# Fitting a nanobody to a polar site on a bacterial lysozyme

Arginines, asparagines and a histidine dominate this site on a lysozyme from Gammaproteobacteria. Such groups are comfortable in water, so a binder that covers them must replace the hydrogen bonds they give up while fitting closely around them. Our binder is a nanobody, a single antibody domain with three variable loops, CDR1 to CDR3. Nothing here has been made or tested, and all structures and outcomes are computed.

Target sequence: MSHAKKISNDFAPGPELYVRVRQGFVGQDSSLNRWCIENGVNRHSAMSCLKGVWNGPKGRALRQKIIEASGISN

Starting nanobody: EVQLVESGGGLVQPGGSLRLSCAASGRTSSIDEAGWFRQAPGKGRELVASIGIRGGSTYYPDSVEGRFTISRDNAKRMVYLQMNSLRAEDTAVYYCAAIVDLDLTEDYQYWGQGTQVTVSS

Co-folded model of the target and the binder:
């Protein structure tokens, strides 16, 4: 049986998603900023994609990666 | 205790180019992120570029994307802003800024005194 990962497309981009993602990392005793540093991601790019300001193919891919890393679910 | 000093500002014609430099001194090995901000008269400061010092990842807002390039030389403790295709709306005082320990704060803690860029024919 596959342990399917949560589908990130269930999360609408926007300020709420940004808050939820940050909360997810805090729940892991970490932070979005720490994840960005560790993964070579500029934190302004991370915020932009989570809020939906950056919404092209690369922005959507980064958003999904961050959502998965944060462990949040609907 | 980080000191930042900008240089390279000046008067330039529309369509021209200018390269700003930011020299960092003090405890510069602790810097996690650097950014360039600008402030036109009567306006708030706006971020125009940021760079992660260790990873080199960059960010630009739409207003300058494709025209401005931030870079760093960690060995020389320098951060640069290459500005191309300059427009009158780019006229502002430009500030270099830095964050130490990004995991604890997102506020830029250290600021230079600024360098004036004027785009005028």
């Amino acid at each position: 049986m596959s342990h399917a990962k949560k589908i990130s497309n269930d999360f609408a981009p926007g300020p709420e998603l940004y808050v939820r993602v940050r909360q997810g990392f805090v729940g892991q005793d970490s932070s979005l900023n720490r994840w960005c540093i560790e993964n070579g991601v500029n934190r302004h790019s991370a915020m932009s994609c989570l809020k939906g300001v950056w919404n092209g193919p690369k922005g959507r891919a980064l958003r999904q990666k961050i959502i998965e890393a944060s462990g949040i679910s609907n | 205790e980080v000191q930042l000093v900008e240089s390279g500002g000046g008067l330039v014609q529309p369509g021209g180019s200018l390269r700003l430099s930011c020299a960092a001194s003090g405890r510069t090995s602790s810097i996690d992120e650097a950014g360039w901000f600008r402030q036109a008269p009567g306006k708030g400061r706006e971020l125009v570029a940021s760079i992660g010092i260790r990873g080199g990842s960059t960010y630009y807002p739409d207003s300058v994307e494709g025209r401005f390039t931030i870079s760093r030389d960690n060995a020389k403790r320098m951060v640069y802003l290459q500005m191309n295709s300059l427009r009158a709306e780019d006229t502002a005082v430009y500030y270099c800024a830095a964050i130490v320990d990004l995991d604890l704060t997102e506020d830029y803690q250290y600021w230079g005194q600024g360098t004036q860029v004027t785009v005028s024919s």

Residues are numbered sequentially along each chain, without an antibody numbering scheme. The site is mostly helical, with target S31 and G40 to N42 in loops.

Initially, binder E33, D103 and E106 form salt bridges with target R43, R34 and R22, respectively. Binder S50, S57 and Y59 surround target N42, framework residue L47 rests on target H44, and binder L102 lies against target N33, I37 and R43.

Each design applies script-chosen edits to the baseline, the best sequence so far. Edits always refer to the binder and carry forward only when the prediction improves.

## E33R and I99L

With E33R and I99L, the predicted bond with the target is far weaker than in the baseline. Binder E33, in CDR1, pairs with target R43, which I99 in CDR3 only grazes. The variant has no reliable pose. Placing one positive charge against another is the likely problem, although I99L may contribute.

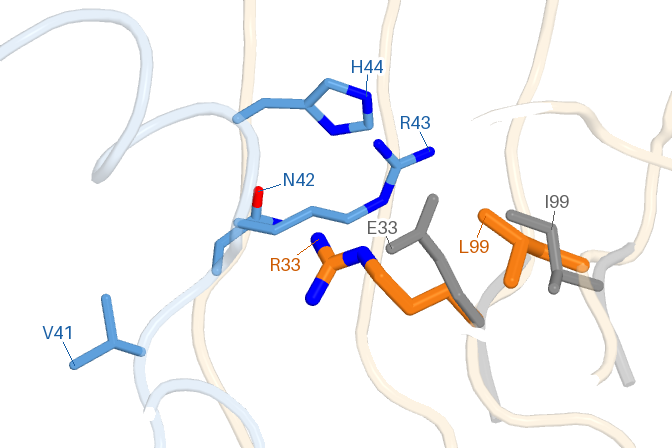
E33R and I99L laid onto the baseline pose near target V41, N42, R43 and H44, with old side chains gray, new ones orange and target residues blue. Each close-up shows one of several predicted models, with close polar atoms joined by dashes; the text goes by what most predictions agree on, which may be fewer bonds.

## L102F

The model predicts that L102F weakens the interface. This CDR3 leucine packs against target N33, I37 and R43, and its backbone hydrogen-bonds to N33. Phenylalanine is also hydrophobic but yields no dependable pose, perhaps because its flat ring fits the space poorly.

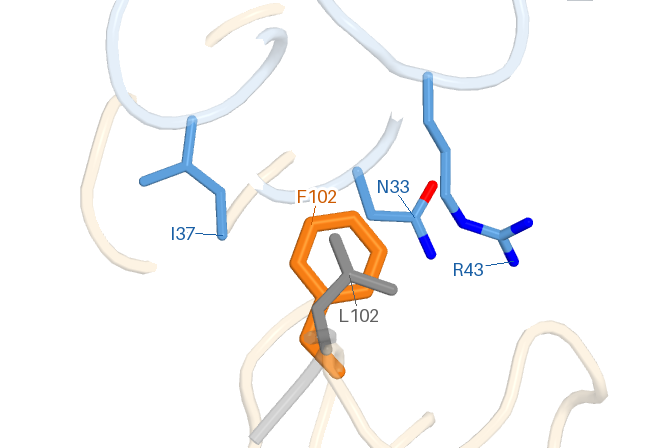
L102F beside target N33, I37 and R43.

## S50N and G52L

With S50N and G52L, predicted recognition of the target is much poorer. In CDR2, S50 hydrogen-bonds to target N42 and H44, while G52 just brushes N42. The variant cannot be placed with confidence. Enlarging both residues may crowd N42, but their effects cannot be separated.

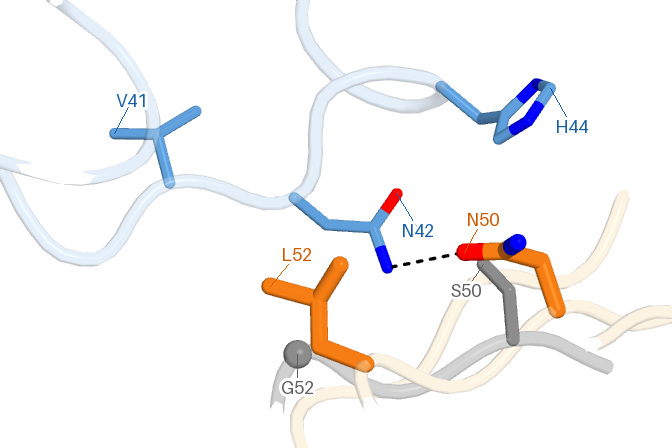
S50N and G52L near target V41, N42 and H44.

## L102A

L102A is expected to make the binder less sticky toward the target. Alanine retains only a methyl group, probably too little to replace leucine against target N33, I37 and R43, and no clear pose emerges.

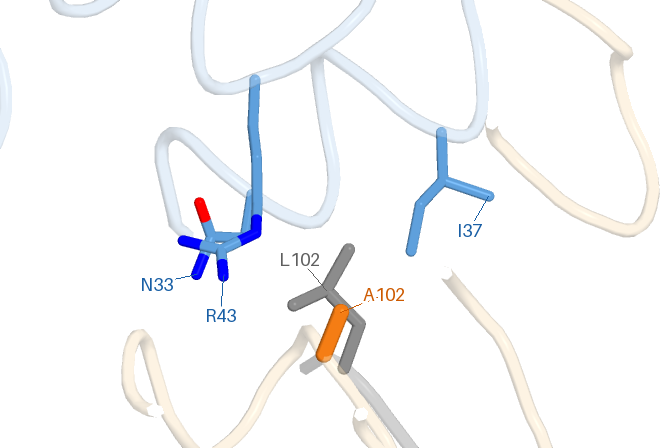
L102A beside target N33, I37 and R43.

## L102K

In the L102K variant, the computed bond is weaker than in the baseline. Lysine has the reach but lacks leucine's branching, and it brings a positive charge near target R43. The pose is again uncertain. With larger, smaller and charged replacements all losing ground, both shape and nonpolar character seem to matter here.

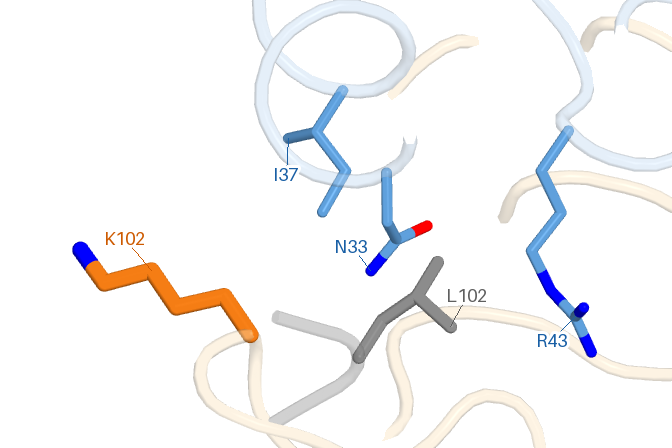
L102K beside target N33, I37 and R43.

## I51N

The modelled interface weakens with I51N. Binder I51 in CDR2 hardly meets target N42, so contacts do not explain the loss of a reliable pose. This position commonly faces the nanobody's core, where a polar amide could unsettle the loop.

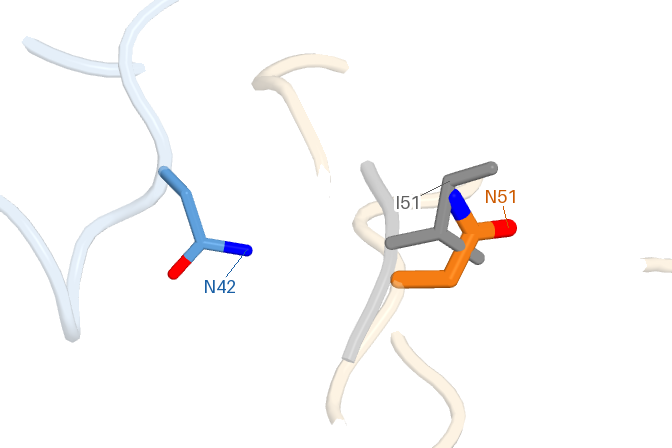
I51N near target N42.

## Y59R and L102F

Predicted recognition is far poorer with Y59R and L102F. The Y59 ring in CDR2 covers target N42, H44 and S45, while L102 packs around I37, and the variant has no convincing pose. The drop exceeds that of L102F alone, suggesting that trading the ring for a flexible, charged chain adds a cost.

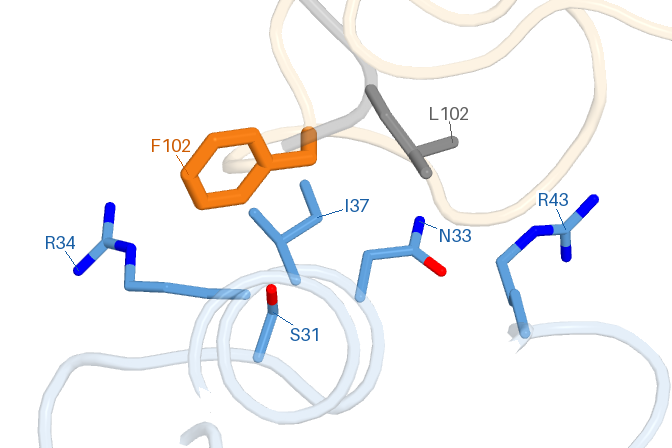
L102F with target S31, N33, R34, I37 and R43.

## Y59W

Y59W is predicted to make the binder stickier. Tryptophan packs on the same target residues as tyrosine, N42, H44 and S45, and its broader ring system probably covers them more fully. Binder E106 stops packing on target N33 but keeps its hydrogen bond there. Y59W joins the baseline.

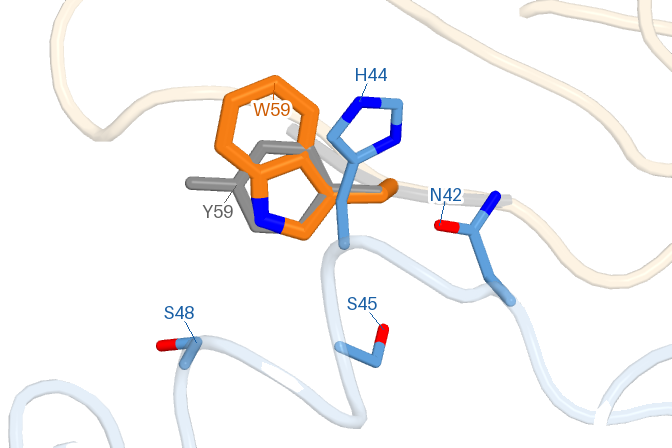
Y59W beside target N42, H44, S45 and S48.

## I51L and E106W

With I51L and E106W, the expected bond is far weaker than in the baseline. Binder E106 in CDR3 pairs with target R22, hydrogen-bonds to N33 and touches R43, whereas I51 only skims N42. No trustworthy pose remains. A bulky, neutral ring cannot supply the salt bridge, making E106W the likelier cause, though neither edit is isolated.

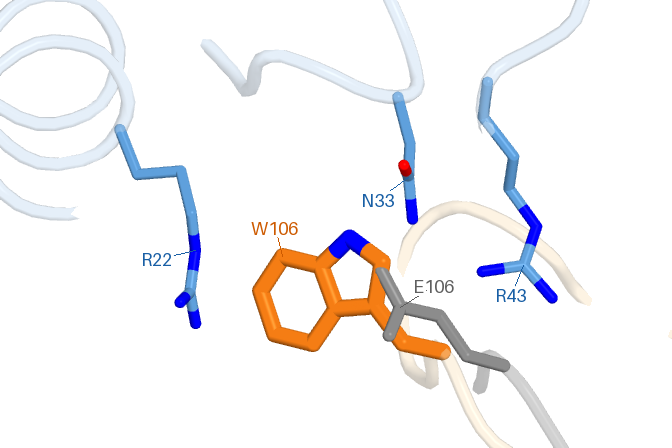
E106W beside target R22, N33 and R43.

## W59R and D103N

The model predicts that W59R and D103N greatly weaken the interface. One removes the ring lying over target N42, H44 and S45. The other neutralizes the CDR3 aspartate that pairs with target R34 and hydrogen-bonds to S31. Either could account for the uncertain pose.

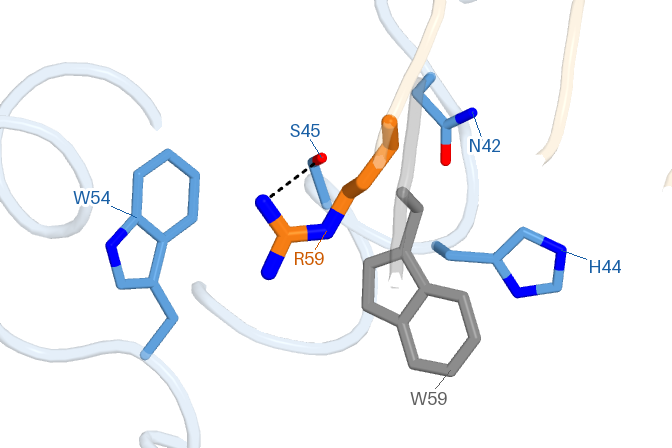
W59R with target N42, H44, S45 and W54.

## R54E and E106Q

Computed recognition is much poorer with R54E and E106Q. Binder Q106 packs on target N33 and keeps its backbone bond to R43, but loses the R22 salt bridge, the N33 hydrogen bond and the R43 packing. Binder L102 also stops packing on N33. In CDR2, R54 grazes target I37, while its replacement makes no steady contact. Glutamine nearly matches glutamate in shape, so the missing charge probably matters, though R54E may share the blame.

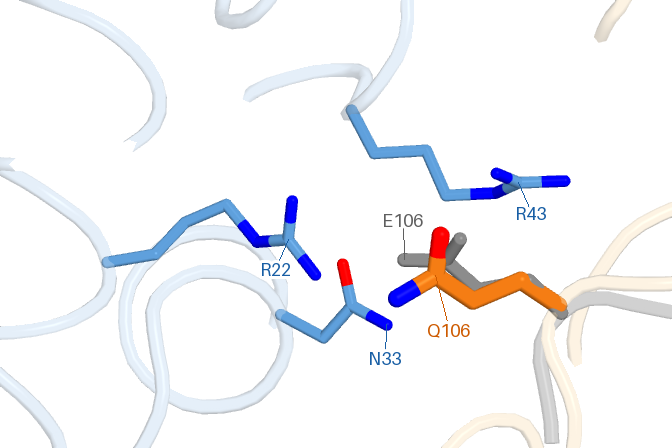
E106Q beside target R22, N33 and R43.

## E33D and I51L

E33D and I51L are expected to leave the binder far less sticky. Binder D33 keeps the salt bridge to target R43 but no longer packs on it, and L51 remains marginal at N42. Binder R54 gains packing on target I37, yet S50 loses its backbone bond to N42 and its hydrogen bond to H44, and E106 stops packing on R43. The shorter acid, the reshaped residue 51 or both may shift the fit. Preserving charge does not guarantee preserving an interface.

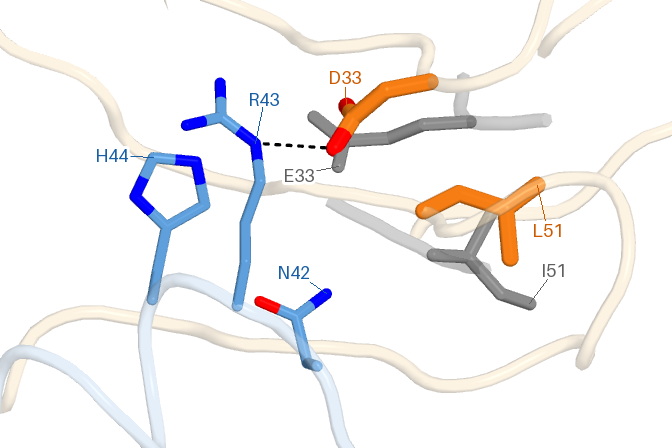
E33D and I51L near target N42, R43 and H44.

## S57D

In the S57D variant, the predicted bond is far weaker than in the baseline. This CDR2 serine sits against target V41 and N42 and hydrogen-bonds with N42, including its backbone. Aspartate gives no reliable pose, plausibly because it is larger and cannot donate a side-chain hydrogen bond. An arginine-rich site need not welcome an acid everywhere.

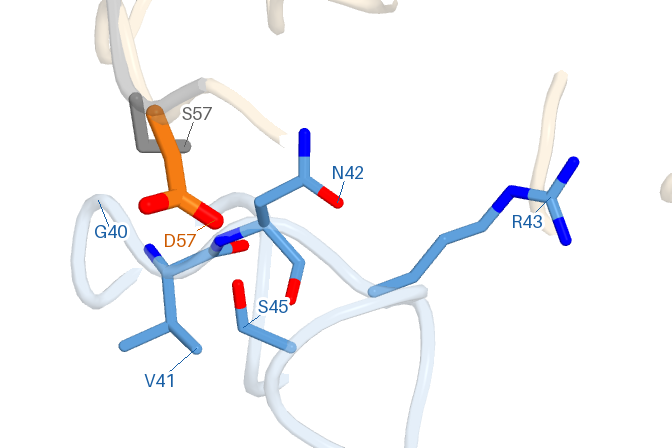
S57D laid onto the baseline pose beside target G40, V41, N42, R43 and S45.

## E33N and E106Q

The modelled interface weakens sharply with E33N and E106Q. These amides remove the binder's charged partners for target R43 and R22, and the pose becomes uncertain. The result fits an important role for the salt bridges without showing which matters more.

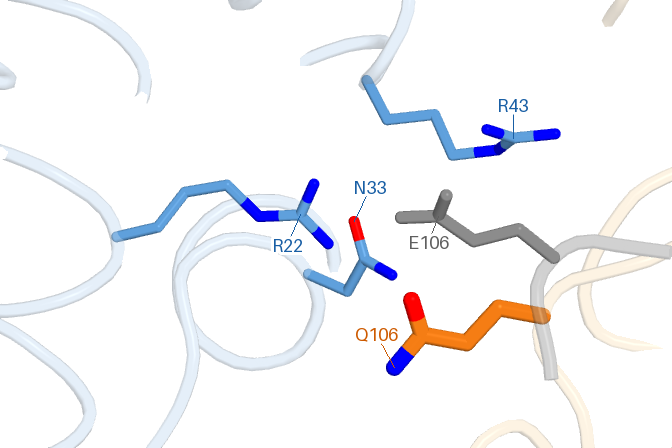
E106Q laid onto the baseline pose beside target R22, N33 and R43.

## G52M and D107E

Predicted recognition is better with G52M and D107E. Methionine packs on target N42, which glycine only brushes, while CDR3 position 107 makes no steady contact before or after. The flexible methionine may fill spare room, although the gain belongs to the pair. Leucine at 52 came with S50N, so that design does not show that this position must stay small. Both edits join the baseline.

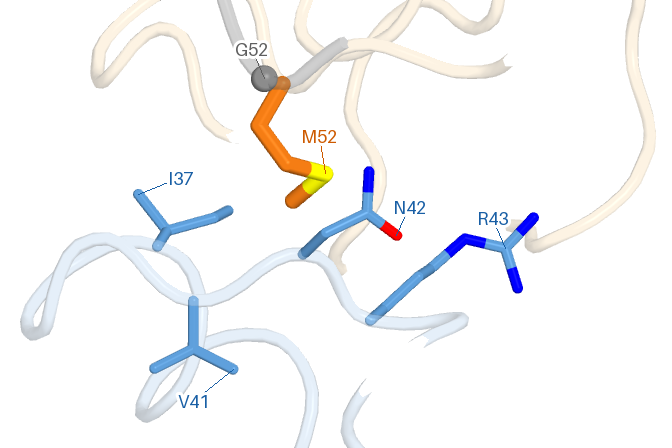
G52M with target I37, V41, N42 and R43.

## M52H and W59L

M52H and W59L are predicted to make the binder much less sticky. Binder M52 and W59 both pack on target N42, and W59 also covers H44. The variant has no dependable pose. A rigid, polar histidine may fit poorly and leucine offers less surface than tryptophan, but their shares are unknown.

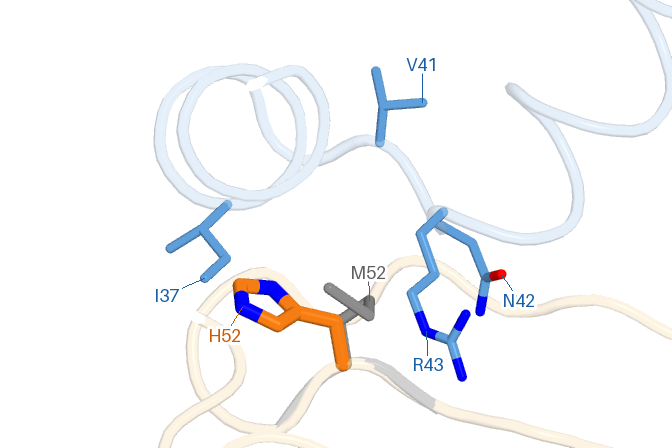
M52H laid onto the baseline pose near target I37, V41, N42 and R43.

## L102Q and E106D

With L102Q and E106D, the computed bond is far weaker than in the baseline. Binder Q102 gains a backbone bond to target N33 but loses I37. Binder D106 keeps the R22 salt bridge and gains hydrogen bonds to target Y18 and R43, while giving up the N33 bond and R43 packing. Target H44 exchanges its hydrogen bond with binder S50 for one with E33, and S50 now packs against it. The new polar contacts apparently cannot make up for what is lost.

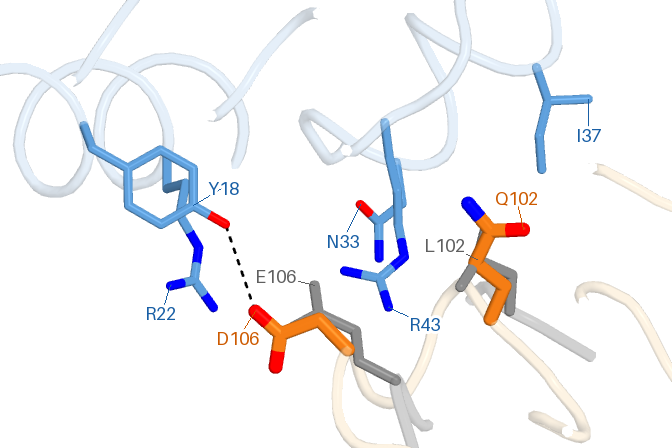
L102Q and E106D with target Y18, R22, N33, I37 and R43.

## G55S

The model predicts that G55S strengthens the interface. This CDR2 glycine has no steady target contact, whereas serine packs on target G40. Because G40 has no side chain, a small residue can approach closely, which probably extends the contact surface. G55S joins the baseline.

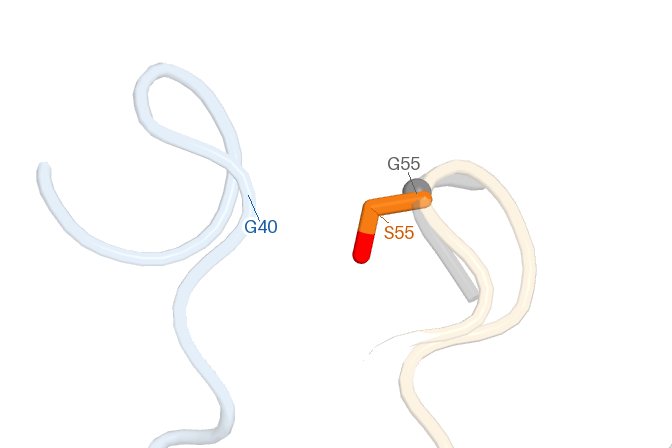
G55S beside target G40.

## I51V

With I51V, predicted recognition is essentially intact. Valine, like isoleucine, only skims target N42. It keeps the branched hydrocarbon character that asparagine lacks, consistent with a role supporting CDR2. Without a gain, the baseline keeps I51.

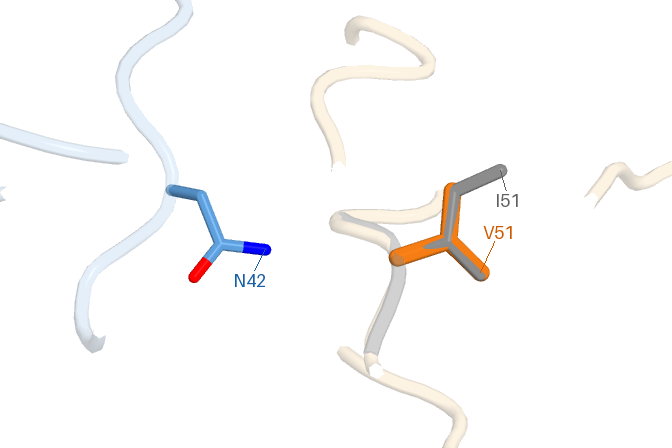
I51V near target N42.

## The resulting nanobody

The best design carries G52M, G55S, Y59W and D107E. Its predicted binding is far better than that of the start, and its modelled interface is confident. The original salt bridges remain, and binder S57 now also hydrogen-bonds to the backbone of target G40.

Final sequence: EVQLVESGGGLVQPGGSLRLSCAASGRTSSIDEAGWFRQAPGKGRELVASIMIRSGSTWYPDSVEGRFTISRDNAKRMVYLQMNSLRAEDTAVYYCAAIVDLDLTEEYQYWGQGTQVTVSS

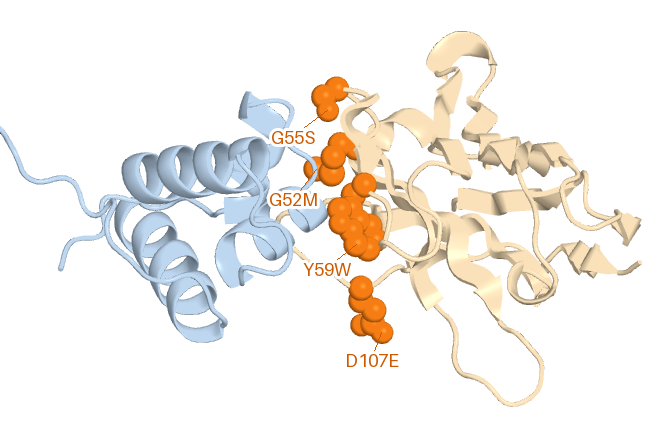
The whole final complex, with the target pale blue, the binder pale orange and side chains that differ from the start shown as orange spheres.

## What this target wants

The predictions favor acids facing the target's arginines: binder E33 at R43, D103 at R34 and E106 at R22. Designs that neutralize, reverse or shorten these acids all fare much worse, though each includes a second edit. Binder position 102 favors leucine against target N33, I37 and R43 over a ring, a methyl group or a positive charge.

The favored gains cluster in CDR2, around target G40 to S45. Here the predictions favor a broad aromatic at binder position 59, serine at 55 and probably methionine at 52, whose effect is not separated from D107E. They also favor keeping the small, hydrogen-bonding serines at 50 and 57, and isoleucine or valine at 51. They argue against an acid at 57, a polar amide at 51 and, less certainly, arginine at 33 or 59.